Nanobody substitutions at a helical surface of a Floricoccus Nudix protein

The binder, a nanobody, covered a largely helical surface near the C-terminus of a Nudix hydrolase domain-containing protein from Floricoccus, where aromatic and aliphatic side chains lay among polar ones. All structures were generated by computer, and effects on binding were estimated from them rather than measured.

Target sequence: MNKSIIISDEESNNQSIKFSQVRNASRGIVLNDKNEILIEKFLKYNLYTLPGGGIENDEEPSKSFKREVLEEAGLRCEIIKQLPNVVELRNKQDYKQTNYCFLAKLCNKNVQNQNLDTHEEEDGLEISWYPLFEGIKILLYQIPETEQQKFLTLRDKIIIQQAIGDLFNNSNLFIK

Starting nanobody: EVQLVESGGGLVQAGGSLRLSCVASGITSSLDFMAWYRQPPGNERDWVATILDDLTYYADSVKGRFTVSRDNAKNTLYLQMNSLEPEDTATYYCWDILADIWGQGTLVTVSS

Backbone model:
Amino acid sequence: MNKSIIISDEESNNQSIKFSQVRNASRGIVLNDKNEILIEKFLKYNLYTLPGGGIENDEEPSKSFKREVLEEAGLRCEIIKQLPNVVELRNKQDYKQTNYCFLAKLCNKNVQNQNLDTHEEEDGLEISWYPLFEGIKILLYQIPETEQQKFLTLRDKIIIQQAIGDLFNNSNLFIK
Amino acid sequence: EVQLVESGGGLVQAGGSLRLSCVASGITSSLDFMAWYRQPPGNERDWVATILDDLTYYADSVKGRFTVSRDNAKNTLYLQMNSLEPEDTATYYCWDILADIWGQGTLVTVSS
């Protein structure tokens, strides 16, 4: 039972608006024991995002997120907690996306090679570990160039913001 | 290079207020990525608040009572602490996140 956070290209969040295209996605933060965060980079756009993708065949959102991480990065992760949903109302595109969001940690390293789809390969998807706070800075302050990119960057910024306490209370932030 | 010095700690009665300062010295001209932590006696260091450029974030235990701010002209980070409670008793540290540099801390004691 998580509250939803709404992103909209209009100032009011009119719930009576019906969207012709509706998508459910899972997305989230994956940490490892080296105080690093998993981040996708799309070379074509010089754009960074949190890992995730579309939910398939009525699968549970947490299982969807684990599947996406496995497919995109070849990694298995364990869900620490669910974060508030982030709902994108792209009114100009008649499109609504609900993102089920998670905080997770690495379970098993090097499970399999990446299994990228055609769009990911064409966009030059690279997925890598970044030092946690460098990754946070990138995700919070990167500059979107398009309306679609504005949604992606704001979505991921909100996800990071909802987890800030968990990220700053990570035991790997321990002081010398 | 960068050094951080906290000040402003002391003894205060419950319900009172206190303003902590963290003065940065050295070459850094911005306090862009900074945090406050506190270490209660005999316990681990707990996150209190973070300022990332113009965005501020707070631990639930201090939200609404504490405010982080900065004055770039003075190279100083502030923590305004209001409605203090005995559980706020701790040594408070500021942290320059990207430089990974901590101050030495300033002790706050809140008496009932």

Numbering was sequential along each chain, with no antibody scheme; below, residues numbered up to 112 are the nanobody's and higher ones the target's. Initially, target F168 was surrounded by framework residues A35, Y37 and W47, CDR2 residue T50, and CDR3 residues W95 and I97. This design was the first reference, and each round was built on and compared with the reference, the best design so far.

Round 1 introduced F33→M in CDR1, and predicted affinity was essentially unchanged. Phenylalanine had lain against target K137 and Y141, whereas the flexible, still hydrophobic methionine kept only K137. The reference retained F33.

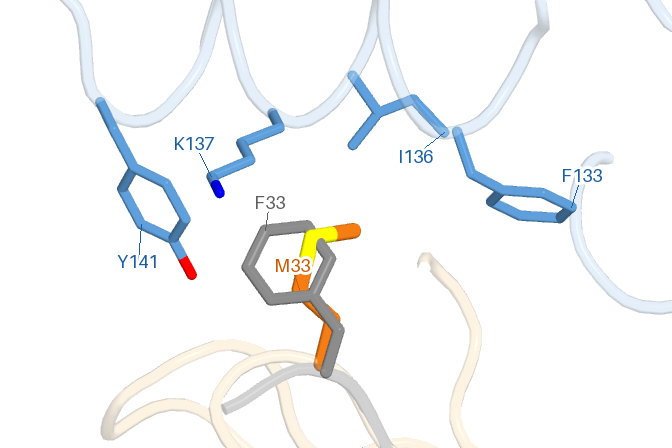
F33→M near target F133, I136, K137 and Y141, with the old side chain gray, the new one orange and target residues blue. In every panel, a dashed line is a polar contact in that particular model; the text follows the consensus of the predictions, so the two can differ.

Round 2 tested F33→H, which ranked lower. Histidine hydrogen-bonded to target Y141 but left K137, and binder Y57 lost its hydrogen bond to Q161. The new polar contact apparently did not offset these losses.

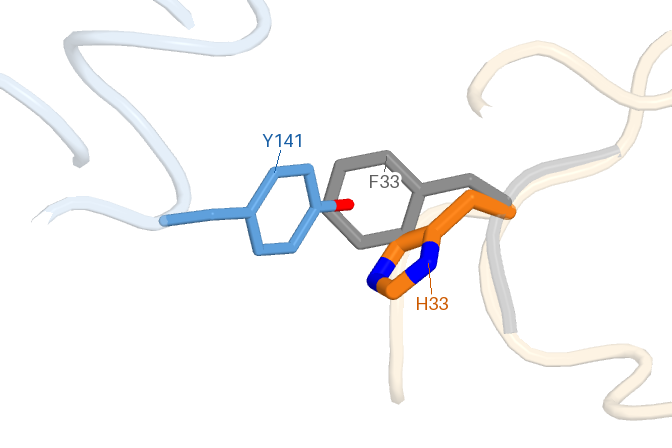
F33→H beside target Y141, with the old binder superimposed on the new pose.

In round 3, D54→E in CDR2 came out level in the prediction and was not kept. Aspartate had only grazed target Y141, and the longer glutamate found no lasting partner as the pose shifted.

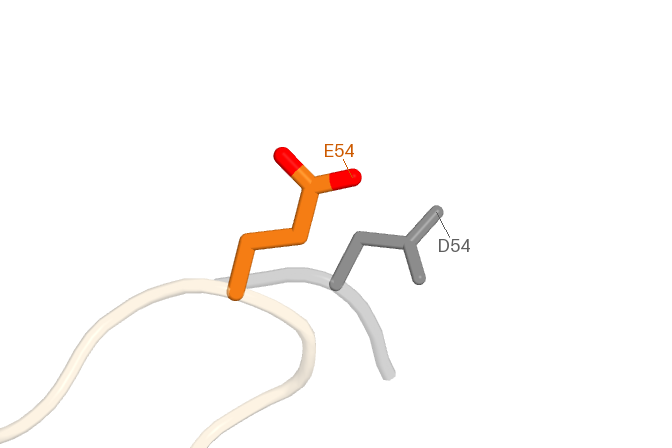
D54→E, with no target residue near enough to show.

Round 4 paired T50→W with D53→I in CDR2 and was predicted to destabilize the complex severely. T50 had touched target F168, and D53 had touched Y141, but the variant could not be placed reliably. Tryptophan may have been too bulky beside F168, although this round did not separate the substitutions.

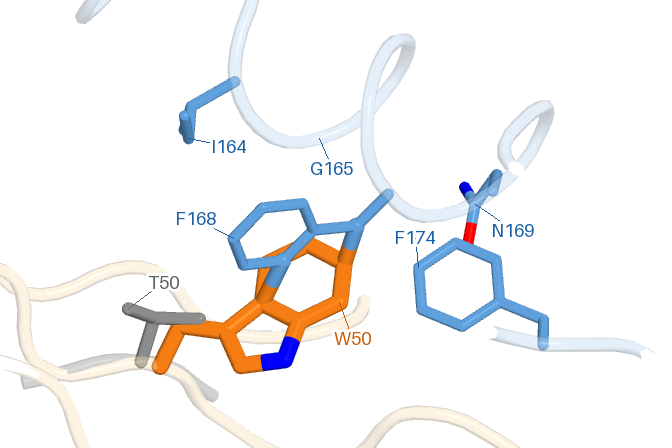
T50→W among target I164, G165, F168, N169 and F174.

Round 5 combined L52→R and Y57→F in CDR2, and predicted affinity decreased sharply. The L52 backbone had hydrogen-bonded to target Y141, while Y57 had bonded to Q161 and rested against I164. Either the added charge or the missing hydroxyl could have mattered; no dependable binding geometry emerged.

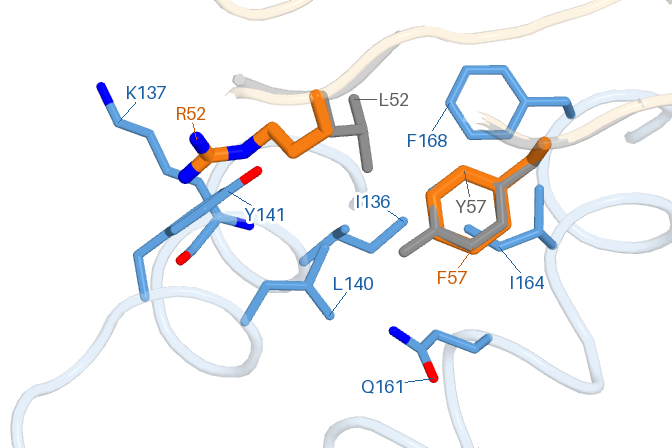
L52→R and Y57→F overlaid on the earlier pose, with target residues including Y141, Q161 and I164.

With T50→S and Y57→V, round 6 ranked far lower. Both side chains became smaller, plausibly withdrawing packing from target F168, Q161 and I164, but the modelled placement was too uncertain to confirm this.

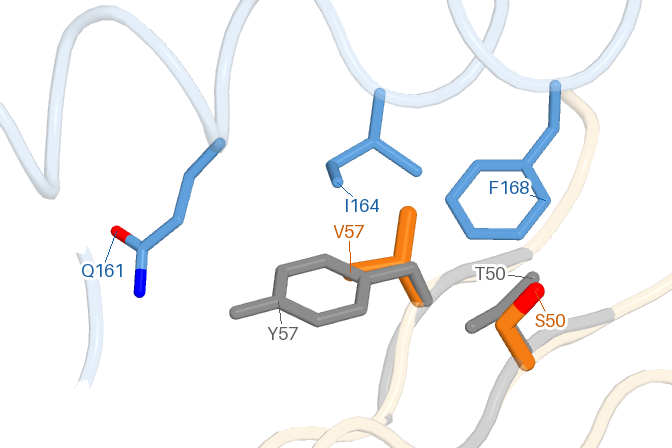
T50→S and Y57→V overlaid on the earlier pose, near target Q161, I164 and F168.

Round 7 made D53→I alone, with no appreciable change in rank. Isoleucine traded a backbone hydrogen bond to target Y141 for hydrophobic contact with L140, while still touching Y141. It was not kept, but its neutrality pointed to T50→W as the likely liability in round 4.

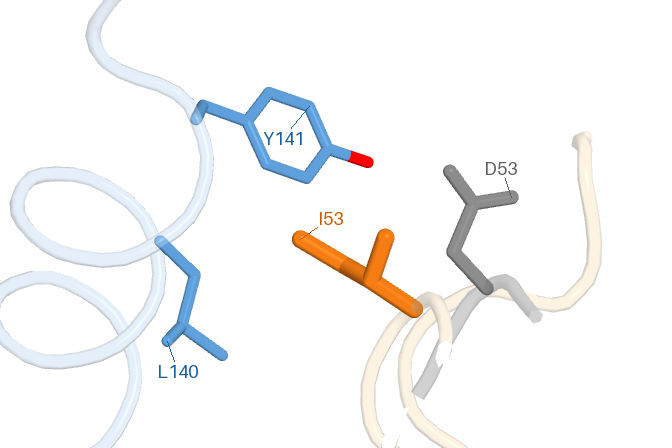
D53→I beside target L140 and Y141.

Round 8 joined T50→V to I97→G and came out ahead in the prediction. Valine, shaped like threonine but nonpolar, stayed against target F168, while glycine gave up the isoleucine's contacts with F133 and F168. The nanobody repositioned: its F33 moved from K137 to F168, and W47 gained a hydrogen bond to N169. Neither substitution could be credited alone, and both entered the reference.

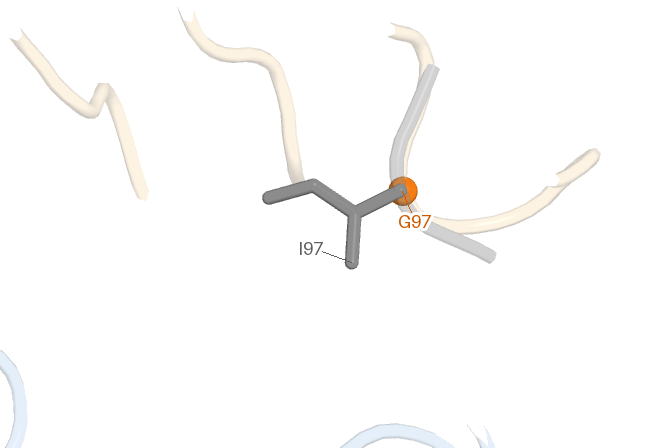
I97→G, with the old binder superimposed on the new pose and no target residue close enough to show.

Round 9 applied V50→T and Y57→F, a pair expected to hurt considerably. Threonine still met target F168, and phenylalanine reached L140 as well as I164, but the pose moved and binder F33 left I136. Returning a hydroxyl to a nonpolar site may have contributed, though Y57→F could also have been responsible.

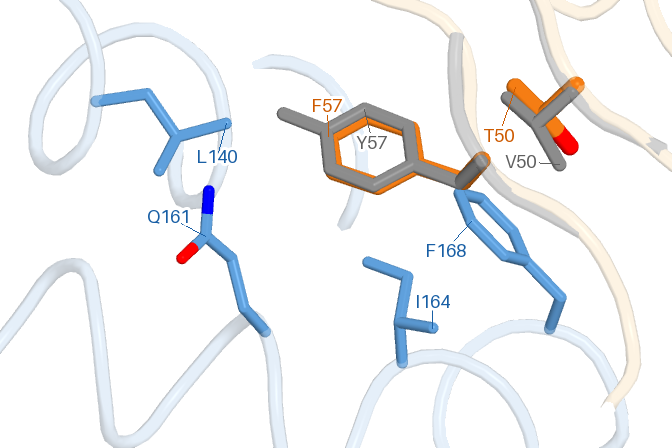
V50→T and Y57→F near target L140, Q161, I164 and F168, with the old binder superimposed on the new pose.

In round 10, S30→E in CDR1 and G97→V increased predicted affinity. Position 30 made no persistent contact before or after, whereas valine restored hydrophobic packing on target F133. Binder F33 also gained L140, and Y37 reached S171 and I175. Valine seemed the likelier contributor, but was not tested alone. Both substitutions were carried forward.

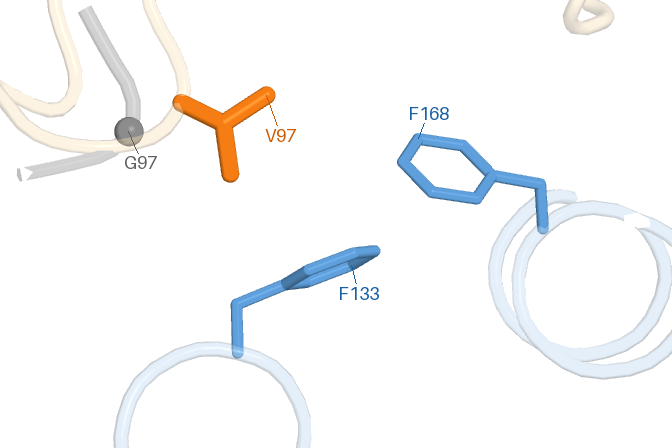
G97→V beside target F133 and F168.

Round 11 brought D32→Y in CDR1 together with W95→I and fell far behind in the prediction. Either residue at position 32 merely brushed target Y141. The broad tryptophan ring had spanned F133 and I175, and the smaller isoleucine held neither, a plausible source of the loss.

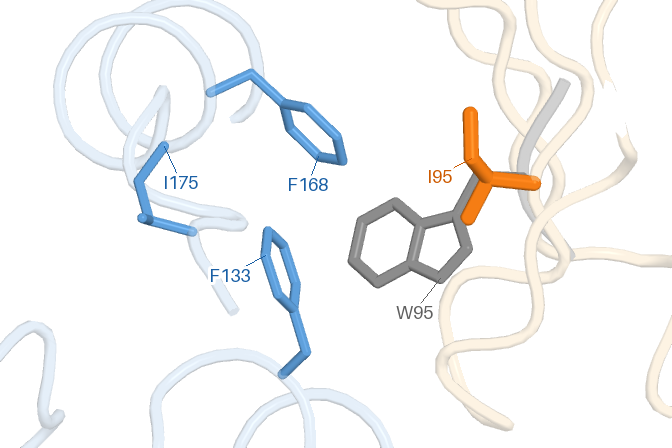
W95→I near target F133, F168 and I175.

L55→S in CDR2, tested in round 12, was predicted to destabilize the complex. Leucine had leaned on target Q161, which the short, polar serine no longer engaged. This suggested that even a polar target residue offered useful packing surface.

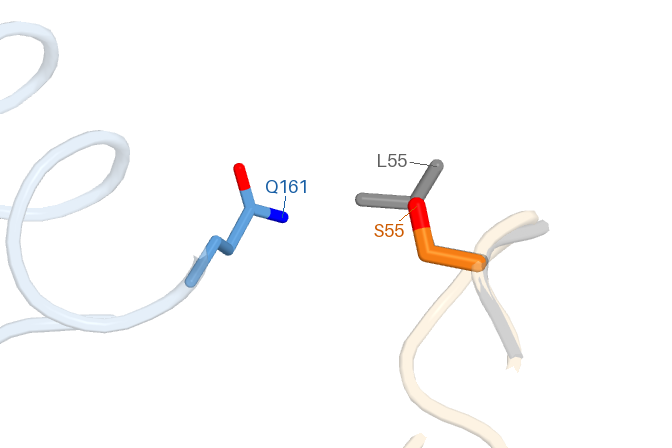
L55→S beside target Q161.

Round 13 made F33→Y and V97→I, and the design ranked much lower. F33 had nestled among target I136, L140 and F168; in a shifted pose, tyrosine lay against Y141 instead, and isoleucine touched F168 as well as F133. The hydroxyl may have suited that nonpolar patch poorly, or the larger residue 97 may have displaced the ring.

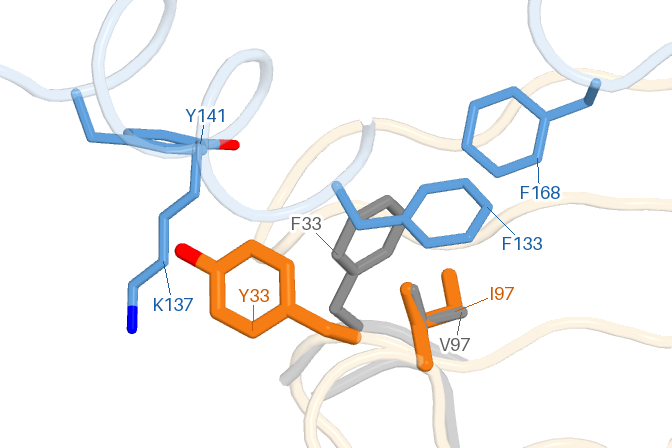
F33→Y and V97→I near target F133, K137, Y141 and F168, with the old binder superimposed on the new pose.

Round 14 examined D32→Y alone, which was predicted to stabilize the complex. Tyrosine, like aspartate, only skimmed target Y141, and binder Y37 lost its hydrogen bond to S171, so the contacts did not explain the gain. Y32 joined the reference, and the result implicated W95→I in round 11.

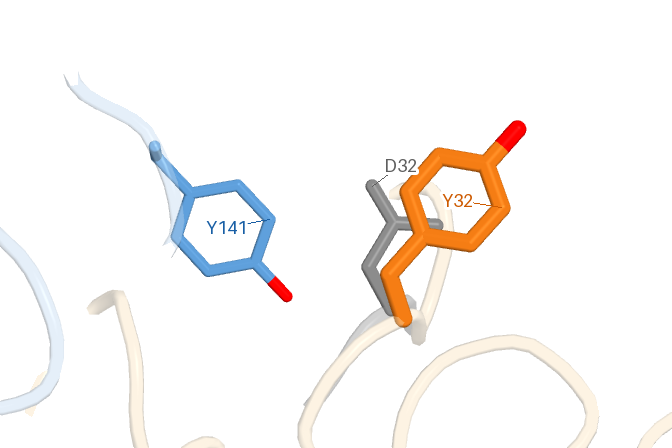
D32→Y beside target Y141.

In round 15, L98→I in CDR3 left predicted affinity about the same. Isoleucine preserved the backbone hydrogen bond and packing with target K137, and losing contact with Y141 appeared to cost little. The reference kept L98.

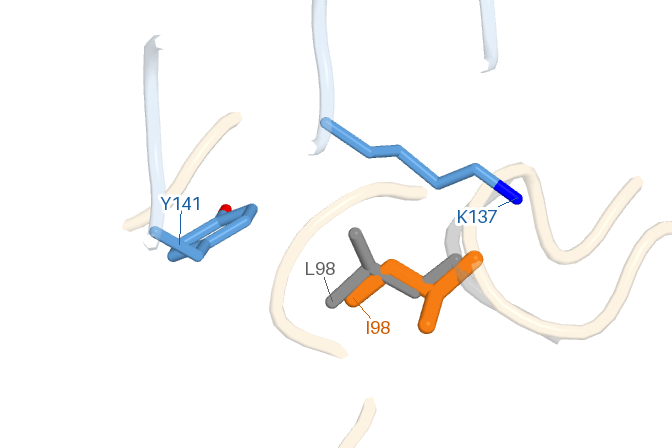
L98→I near target K137 and Y141.

Round 16 introduced D53→S, and predicted affinity decreased steeply. Aspartate by now formed a salt bridge with target K157, which neutral serine, only glancing Q161, could not replace. This probably explained the contrast with round 7, when D53 had no such bridge to lose.

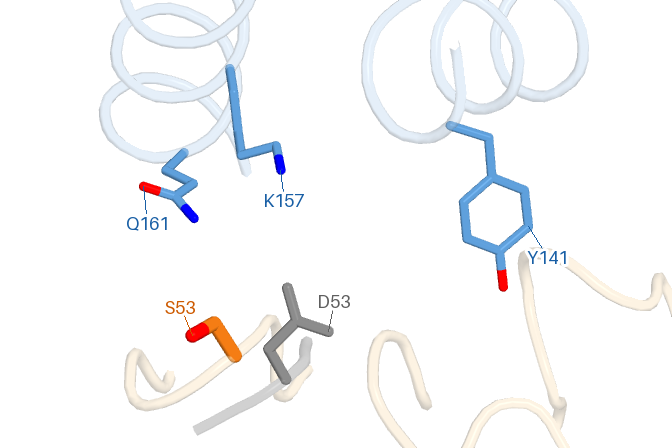
D53→S near target Y141, K157 and Q161.

Round 17 tried V97→W, which was expected to hurt greatly. Tryptophan added target I136 and F168 to the F133 contact, but the nanobody shifted and its F33 lost I136, L140 and F168. The large ring apparently competed for surface that F33 filled better.

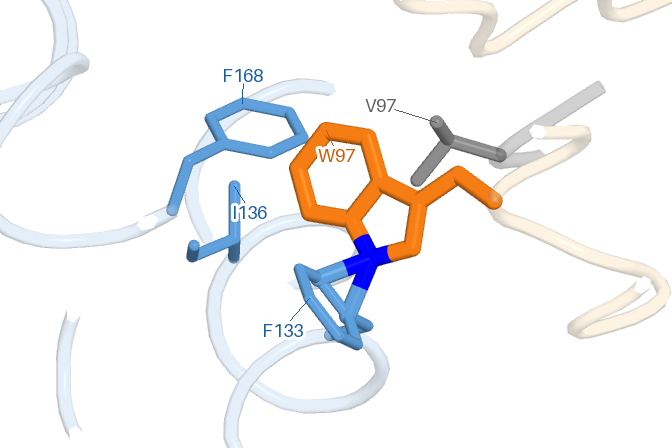
V97→W among target F133, I136 and F168.

Round 18 combined F33→I with L98→Y and came out far behind in the prediction. In an altered pose, isoleucine met target F133 instead of the patch that phenylalanine had occupied. Tyrosine hydrogen-bonded to E134, abandoning the leucine's contacts with K137 and Y141. The two effects could not be separated.

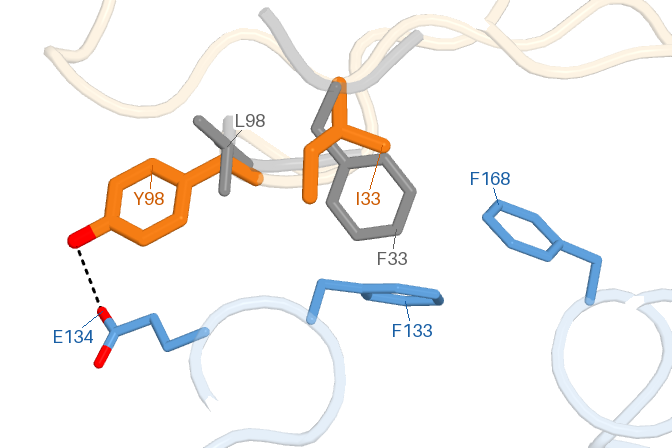
F33→I and L98→Y near target F133, E134 and F168, with the old binder superimposed on the new pose.

The best design was that of round 14, which carried S30→E, D32→Y, T50→V and I97→V relative to the start. It ranked far higher than the starting nanobody, and its interface was modelled with confidence.

Final nanobody: EVQLVESGGGLVQAGGSLRLSCVASGITSELYFMAWYRQPPGNERDWVAVILDDLTYYADSVKGRFTVSRDNAKNTLYLQMNSLEPEDTATYYCWDVLADIWGQGTLVTVSS

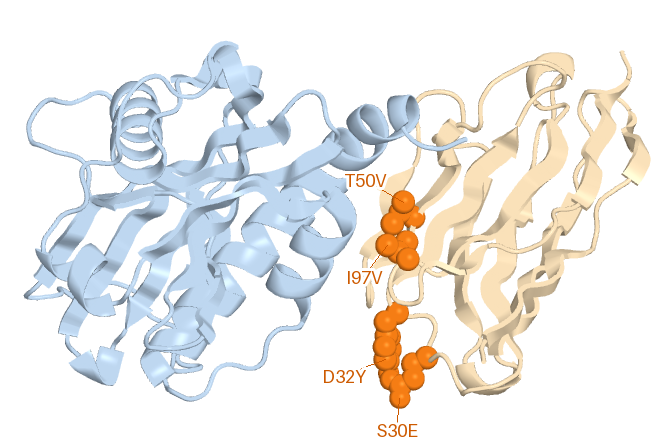
The final complex, with the target pale blue, the binder pale orange and side chains that differ from the start as orange spheres.

Overall, the predictions favored a closely fitted hydrophobic face: phenylalanine at binder position 33 against target I136, L140 and F168, tryptophan at 95 across F133 and I175, and compact valines at 50, against I164 and F168, and at 97, against F133. Framework Y37 and W47, never varied, also enclosed F168. Around this core they favored an acidic residue 53 opposite K157, leucine at 55 against Q161, leucine or isoleucine at 98 against K137 and, for unclear reasons, tyrosine at 32.

The predictions argued against tryptophan at 97 and probably at 50, against shrinking L55 or, probably, W95, and against breaking the D53 salt bridge. Every design that replaced Y57, or replaced F33 once it had settled against F168, ranked far lower, although each carried a second substitution.